Researcher: The target is a peptidyl-prolyl cis-trans isomerase from Rhodothermales.

Target sequence: MRKSLFLLPLLLLFAACDATDSDVASANSTVTVNYTGTLEDGTVFDQAQGATFNLAQTIPGFRDGVAGMRIGEQRTFVVPPEQGYGAQGVPGTIPPNATLTFEVELVDVL

Starting minibinder: SREREELNEKLKRSIGRLLKKGITEPRVFEAFLMFYQEWAEEHGEEYTEDEIREIFEEFIEEVREALAQQ

The predicted pose of the binder on its target:
Amino acid sequence: MRKSLFLLPLLLLFAACDATDSDVASANSTVTVNYTGTLEDGTVFDQAQGATFNLAQTIPGFRDGVAGMRIGEQRTFVVPPEQGYGAQGVPGTIPPNATLTFEVELVDVL
Amino acid sequence: SREREELNEKLKRSIGRLLKKGITEPRVFEAFLMFYQEWAEEHGEEYTEDEIREIFEEFIEEVREALAQQ
């Protein structure tokens, strides 16, 4: 366990670096999004405001659809079953071989 | 260190963006906690959630004060 040796840090404002961290999500970014996921029949199977994900741990279609988005961008993309939940689906929630549609707003990239 | 300073600046900027979008403080903390734990693991460090919350509370206070001066 490492701790700071000094408890009185100088107050640092965000100014000198000016290099914003990437405003563009990559396939392994941790992102905060607002999103809605729908089935072909329009059923919302998932939805959240301010949800945080590590994209590397999401289904490939979501990861690939969000990768390349800029902060503030809204994007709608379609995920075929082979990039989603495949033939298994998610019992009770996503049927087998479902095509998914996501509407996503990228709020932040960490 | 320089790497630590870059992390701190990134996190404060992130907190600011989330607050400006109206994301609730508990959700902002969830994002902070998730990222901080991943960063710490990558760098061979361990922090308890309580330790991370103390850091978060310092950062969010600094961010709120900076936003109030705008």
């Amino acid at each position: 366990m490492r701790k700071s040796l000094f408890l009185l840090p100088l107050l640092l404002l965000f100014a000198a670096c000016d290099a914003t961290d990437s405003d563009v999500a990559s396939a392994n970014s941790t992102v905060t999004v607002n999103y809605t996921g729908t089935l072909e029949d329009g059923t919302v199977f998932d939805q959240a405001q301010g949800a945080t994900f590590n994209l590397a741990q999401t289904i490939p279609g979501f990861r690939d659809g969000v990768a390349g988005m800029r902060i503030g961008e809204q994007r709608t993309f379609v995920v075929p079953p082979e990039q989603g939940y495949g033939a298994q689906g998610v019992p009770g929630t996503i049927p087998p071989n479902a095509t998914l549609t996501f509407e996503v707003e990228l709020v932040d990239v960490l | 260190s320089r790497e630590r300073e870059e992390l701190n600046e990134k996190l404060k900027r992130s907190i600011g963006r989330l607050l400006k979008k109206g994301i609730t403080e508990p959700r902002v903390f969830e994002a902070f906690l998730m990222f901080y734990q991943e960063w710490a693991e990558e760098h061979g460090e361990e922090y308890t959630e309580d330790e991370i919350r103390e850091i978060f509370e310092e950062f969010i206070e600094e961010v709120r004060e900076a936003l109030a001066q705008q």

Modeller: All the structures and shifts in binding discussed here are computed, not measured.

Researcher: The first mutant combines p.Lys10Arg in the binder's helix 1 with p.Ala66Glu in helix 3. The starting design has no reliable pose, so neither old residue has known contacts. Should the mutant bind worse?

Modeller: No, it is predicted to bind better, and it becomes the current lead with both changes. Neither Arg10 nor Glu66 touches the target consistently, so contacts don't explain the gain, and neither change can take the credit alone.

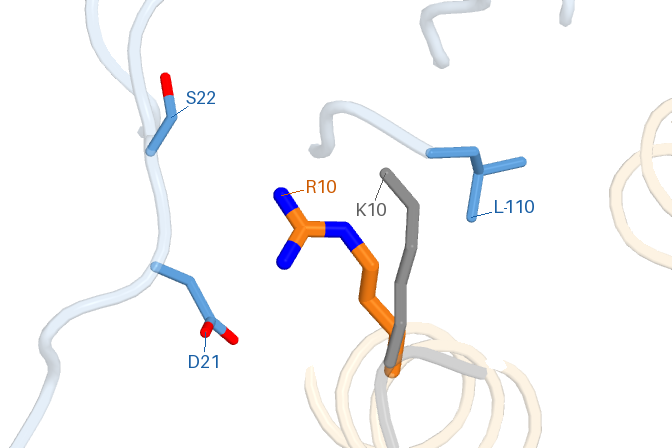
The p.Lys10Arg site with target Asp21, Ser22 and Leu110, showing the old side chain in gray, the new one in orange and target residues in blue. Each close-up shows one of several predicted models, with close polar atoms joined by dashes; the text goes by what most predictions agree on, which may be fewer bonds.

Researcher: In the current lead, Arg17 of helix 1 rests against target Ile71 and forms a salt bridge with target Asp108. How would you describe the impact of p.Arg17Ser?

Modeller: Strongly negative, by prediction. The binder no longer has a dependable pose. Serine is short and uncharged, so it probably can neither pair with the aspartate nor cover the isoleucine.

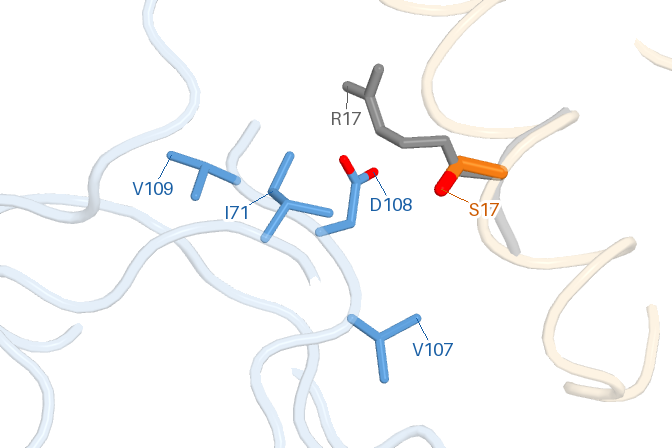
The p.Arg17Ser mutant overlaid on the lead's pose, with target Ile71 and Asp108.

Researcher: Arg13, also in helix 1, has no lasting contact with the target. Does p.Arg13Met compromise recognition?

Modeller: Yes, predicted recognition suffers, and the placement becomes uncertain. No lost contact accounts for that, though the positive charge may help at a distance, since the target is acidic.

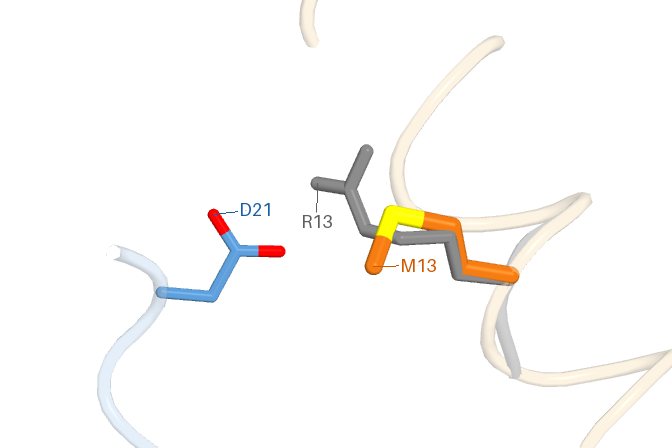
The p.Arg13Met mutant overlaid on the lead's pose, with target Asp21.

Researcher: Lys21 in helix 1 makes a salt bridge with target Glu105 and lies against target Val107. Should p.Lys21Glu bind worse than the current lead?

Modeller: Yes, it is expected to bind worse, with no clear docking position. Reversing the charge would put two carboxylates face to face, probably turning attraction into repulsion.

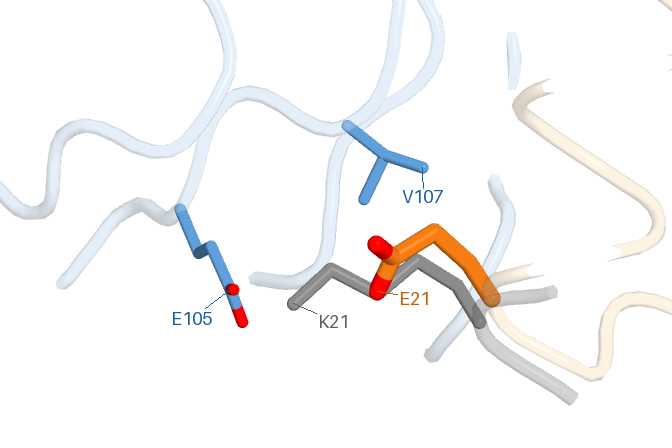
The p.Lys21Glu site with target Glu105 and Val107.

Researcher: Back at Arg13, which has no regular partner on the target, what is the impact of p.Arg13Ala?

Modeller: Negative, most likely, and the modelled pose is unreliable. Alanine and methionine differ in size but both suit helices, so the loss of charge is the more plausible shared cause.

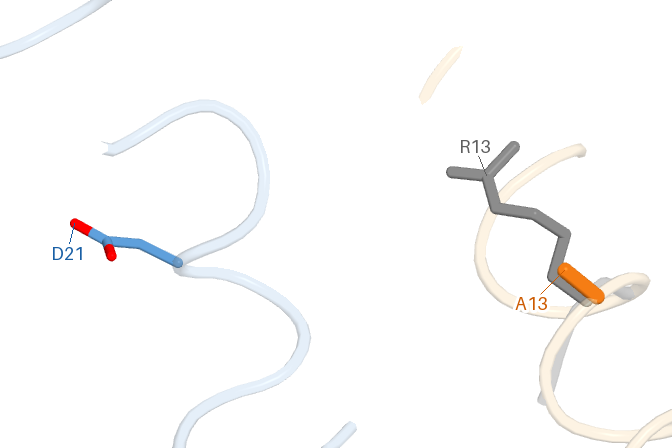
The p.Arg13Ala site with target Asp21.

Researcher: Take p.Leu11Tyr with p.Arg17Tyr, both in helix 1. Leu11 makes no consistent contact, while Arg17 engages target Ile71 and Asp108. Does the pair compromise recognition?

Modeller: Yes, severely in the prediction, leaving no trustworthy pose. Tyrosine cannot form the salt bridge, which may be explanation enough, but this mutant doesn't separate the two changes.

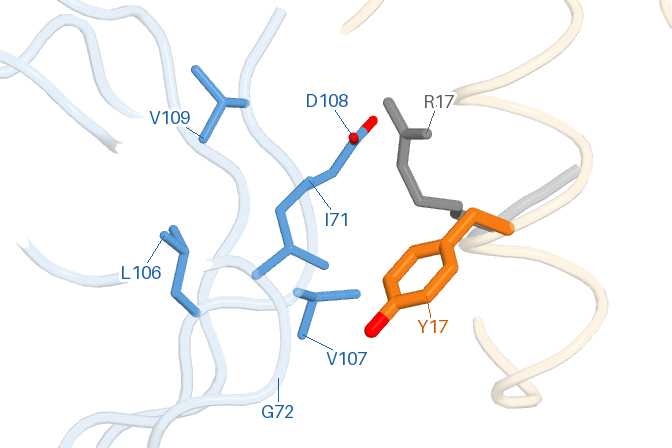
The p.Arg17Tyr site overlaid on the lead's pose, with target Ile71, Val107 and Asp108.

Researcher: Glu38 in helix 2 hydrogen-bonds to target Thr30 and Asn54. Would p.Glu38Asp weaken binding?

Modeller: No, predicted binding is about the same, and the current lead stays. Asp38, one methylene shorter, keeps no stable contact, and binder Met34 also loses touch with target Asn54. Those interactions seem to add little in this design.

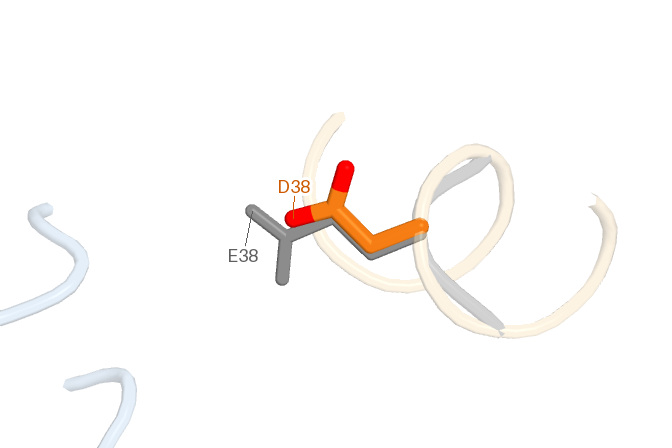
The p.Glu38Asp site, with the earlier binder overlaid on the new pose and no target residue close enough to draw.

Researcher: Leu11 has no persistent contact with the target. What impact does p.Leu11Phe have by itself?

Modeller: A negative one, most likely, with the predicted pose in doubt. Contacts offer no explanation. An aromatic ring here may disturb how the binder's own helices fit together.

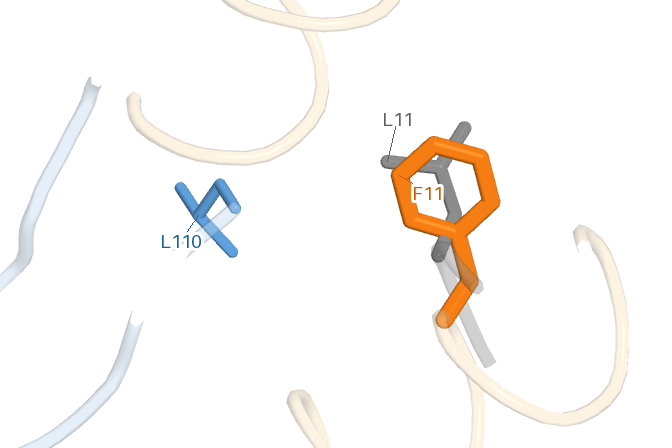
The p.Leu11Phe site with target Leu110.

Researcher: Leu18 in helix 1 sits against Thr32 and Val107 on the target's strands. Does p.Leu18Val compromise recognition?

Modeller: Yes, predicted recognition falls sharply, and the binder finds no settled position. Valine is still hydrophobic, but it is shorter and less at home in a helix. The patch seems to need leucine's reach.

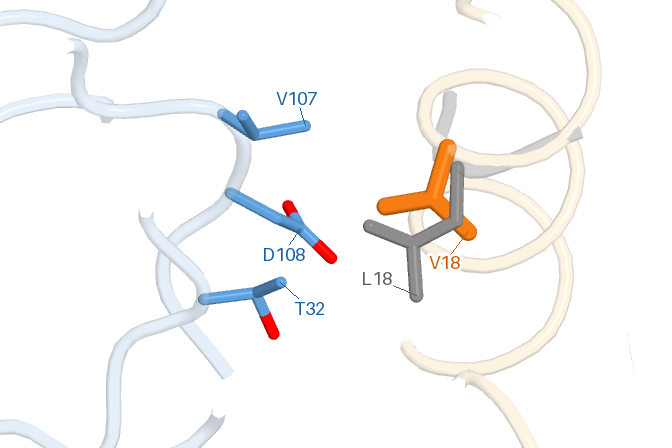
The p.Leu18Val mutant overlaid on the lead's pose, with target Thr32, Val107 and Asp108.

Researcher: Now consider p.Lys21Ile with p.Met34Ser. Lys21 meets target Glu105 and Val107, and Met34 in helix 2 lies across target Thr52, Phe53 and Asn54. Should this bind worse than the current lead?

Modeller: Yes, far worse by prediction, and without a credible pose. Isoleucine gives up the salt bridge, and serine gives up most of methionine's nonpolar surface. Either or both could be responsible.

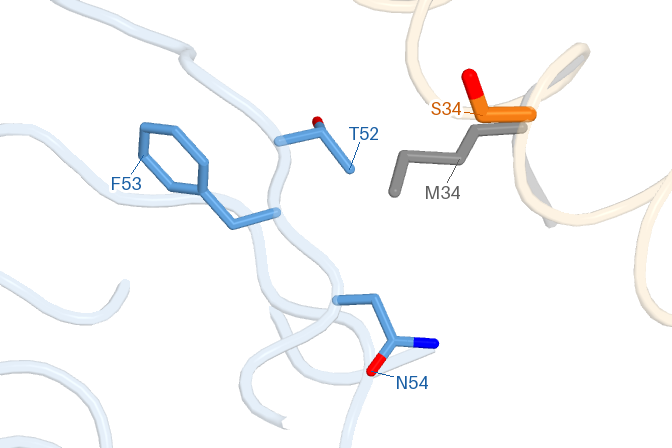
The p.Met34Ser site overlaid on the lead's pose, with target Thr52, Phe53 and Asn54.

Researcher: Arg10 holds no fixed contact in the current lead. How would you describe the impact of p.Arg10Leu?

Modeller: Very negative, most likely, and the modelled placement is unclear. Direct contacts don't tell us why. As at position 13, helix 1 may benefit from positive charge near an acidic target.

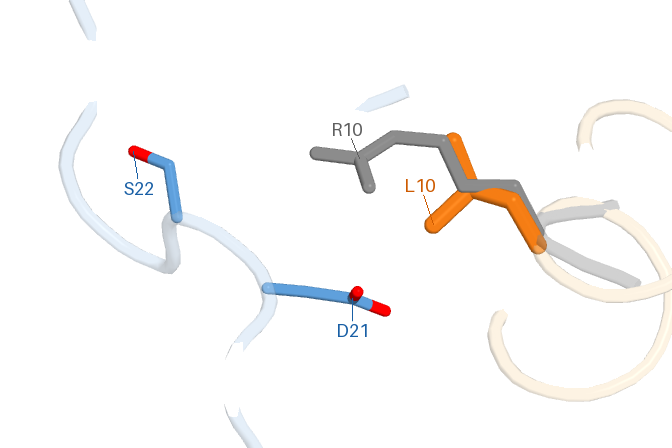
The p.Arg10Leu mutant overlaid on the lead's pose, with target Asp21 and Ser22.

Researcher: Arg27 in helix 2 only grazes the target's stretch from Ala48 to Ala51. Does p.Arg27Glu compromise recognition?

Modeller: Yes, the predicted loss is large, and no convincing pose remains. Such light contact hardly explains it. The reversed charge may repel the target, or clash with the binder's own Glu25 and Glu30.

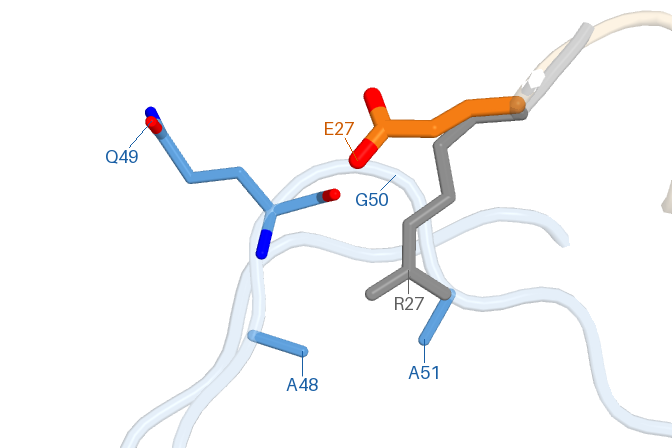
The p.Arg27Glu mutant overlaid on the lead's pose, with target Ala48, Gln49, Gly50 and Ala51.

Researcher: Met34 covers target Thr52, Phe53 and Asn54. Should p.Met34Arg bind worse than the current lead?

Modeller: Yes, it is expected to bind much worse, with no reliable arrangement of the complex. Arginine has the length, but its charged tip probably sits poorly on this uncharged patch. Extra positive charge does not seem to help everywhere.

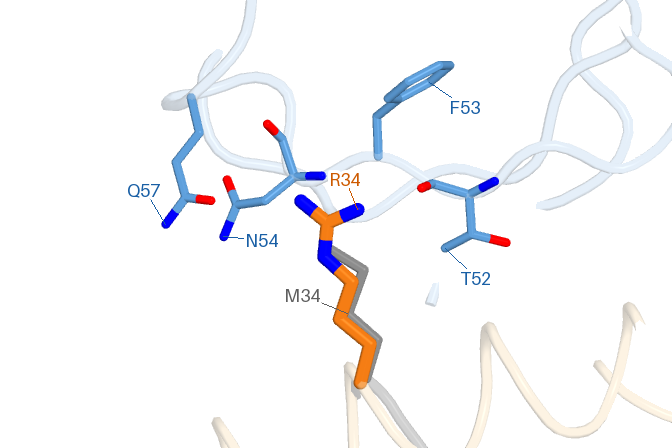
The p.Met34Arg mutant overlaid on the lead's pose, with target Thr52, Phe53, Asn54 and Gln57.

Researcher: Returning to Arg10 and its lack of a steady partner, what is the impact of p.Arg10Thr?

Modeller: Heavily negative in the prediction, again with an uncertain pose. A small polar residue fares about as poorly as leucine, which suggests that arginine's charge or length matters.

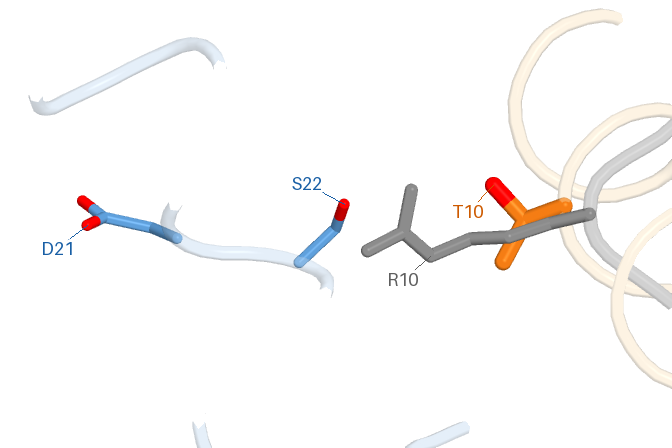
The p.Arg10Thr site with target Asp21 and Ser22.

Researcher: Arg17 pairs with target Asp108 and leans on target Ile71. Does p.Arg17Thr compromise recognition?

Modeller: Yes, predicted recognition drops steeply, and the docking is unresolved. Serine, threonine and tyrosine all offer a hydroxyl but no charge, so the salt bridge looks like the common loss, although tyrosine comes with a second change.

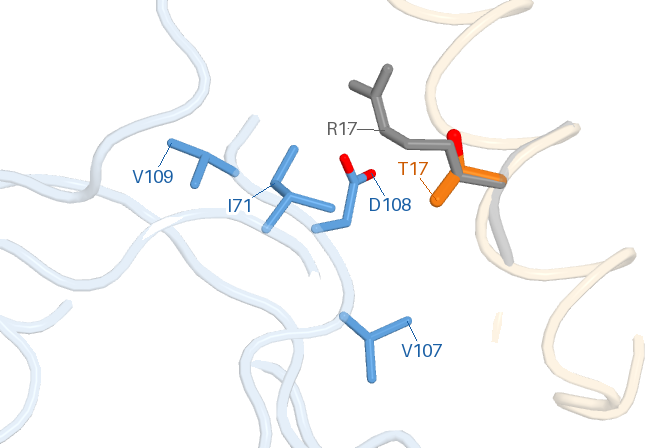
The p.Arg17Thr mutant overlaid on the lead's pose, with target Ile71 and Asp108.

Researcher: Ala31 in helix 2 rests on target Thr52. Would p.Ala31Arg bind worse than the current lead?

Modeller: Yes, far worse according to the prediction, with no well-defined pose. Where a methyl group already touches the target, the helix lies close, and there is probably no room for arginine.

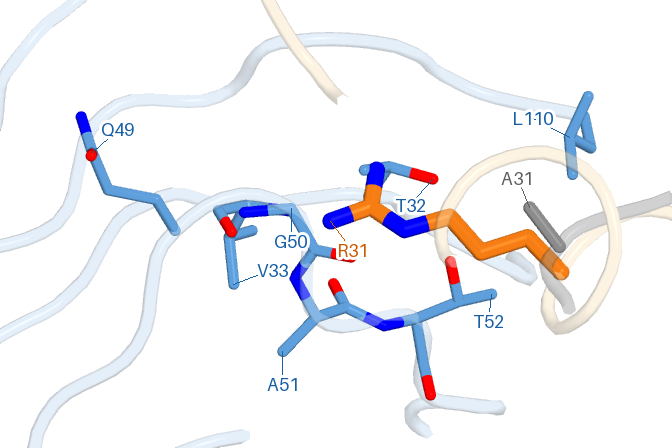
The p.Ala31Arg mutant overlaid on the lead's pose, with target Thr32, Gly50, Thr52 and Leu110.

Researcher: Phe56 in helix 3 makes no sustained contact with the target. How would you describe the impact of p.Phe56Tyr?

Modeller: Positive, most likely. Predicted binding improves, so Tyr56 joins the current lead. It has no steady contact either, but the interface shifts. Binder Arg10 gains a hydrogen bond to the backbone of target Val109, binder Ile23 meets target Val107, and binder Arg27 settles against target Gly50. Meanwhile, binder Met34 leaves target Phe53 and Asn54, and binder Glu38 loses its bond to that asparagine. The added hydroxyl may act indirectly, by adjusting how the helices sit.

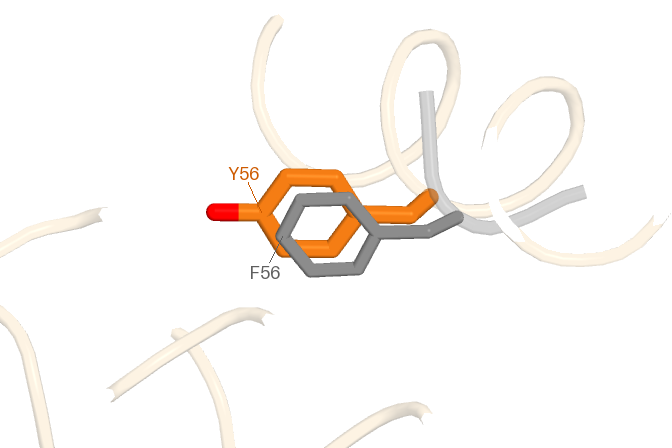
The p.Phe56Tyr site, with no target residue close enough to draw.

Researcher: Phe35 in helix 2 lies against Leu110, the target's last residue. Does p.Phe35Lys compromise recognition?

Modeller: No, predicted recognition improves greatly, and this mutant becomes the current lead. Lys35 still rests on target Leu110 and adds a hydrogen bond to its backbone. Lysine probably suits the spot because its carbon chain can cover the leucine while its amine approaches the negatively charged chain end. Elsewhere, binder Arg17 now presses against target Asp108, and binder Glu38 regains target Asn54. The contacts of binder Arg10 with target Val109 and binder Ile23 with target Val107 are lost.

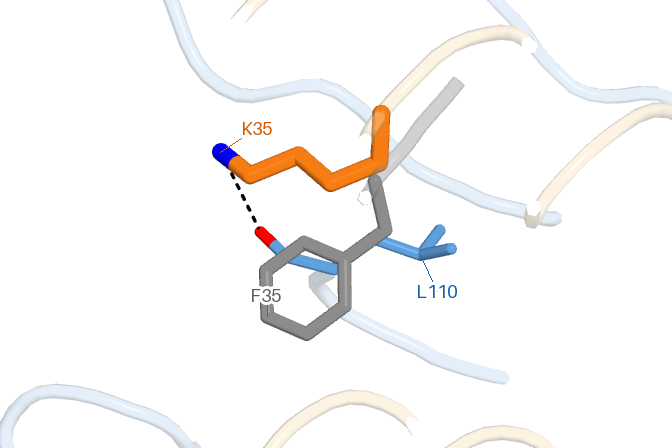
The p.Phe35Lys site with target Leu110.

Researcher: Consider p.Ser14Pro with p.Arg17Tyr in helix 1. Ser14 hydrogen-bonds to target Asp108 and touches target Leu110. Arg17 lies against target Ile71 and Asp108, forming a salt bridge with the latter. Should this bind worse than the current lead?

Modeller: Yes, it is predicted to bind far worse, and the pose cannot be trusted. Both side chains that bond to target Asp108 are gone, and proline may also kink the helix. The blame can't be divided between them.

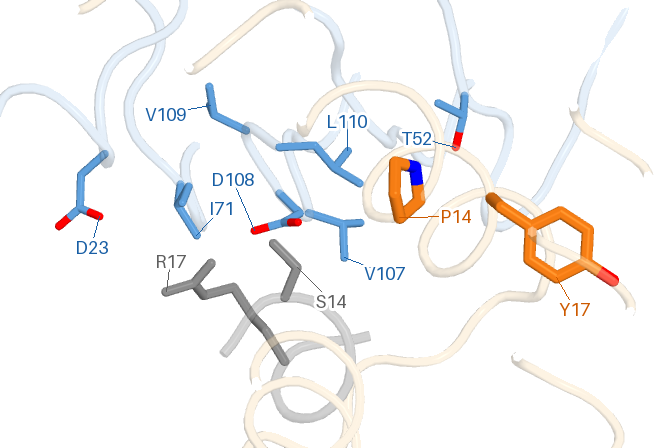
The p.Ser14Pro and p.Arg17Tyr mutant overlaid on the lead's pose, with target Ile71, Asp108 and Leu110.

Researcher: Which design comes out best overall?

Modeller: The one carrying p.Lys10Arg, p.Phe35Lys, p.Phe56Tyr and p.Ala66Glu. It is predicted to bind far better than the start, and its interface is modelled with confidence.

Final sequence: SREREELNERLKRSIGRLLKKGITEPRVFEAFLMKYQEWAEEHGEEYTEDEIREIYEEFIEEVREELAQQ

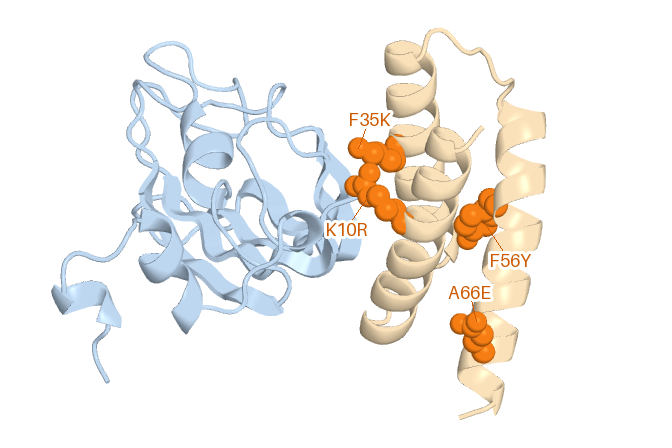
The whole final complex, with the target in pale blue, the binder in pale orange and side chains that differ from the start as orange spheres.

Researcher: What does this target want from a binder?

Modeller: The predictions favor two helices laid over its strands, with positive side chains facing the acidic stretch at its C-terminus. On helix 1, that means Arg17 for target Asp108 and Lys21 for target Glu105, with Ser14 also bonding to the aspartate. Target Leu110 takes backbone hydrogen bonds from binder Arg10 and Lys35, and lysine does much better at 35 than phenylalanine.

The uncharged surface alongside calls for a close nonpolar fit. Binder Leu18 reaches target Thr32 and Val107, little Ala31 fits against target Thr52 and Leu110, and flexible Met34 covers target Thr30 and Thr52. Binder Glu38 bonds to target Thr30 and Asn54, though aspartate does about as well in an earlier lead. Binder Leu11, Arg13 and Tyr56 are favored too, despite having no steady contact.

The predictions argue against removing the positive charge at binder positions 10, 13 or 17, reversing it at 21 or 27, shortening Leu18, placing an aromatic ring at 11, or putting arginine at 31 or 34.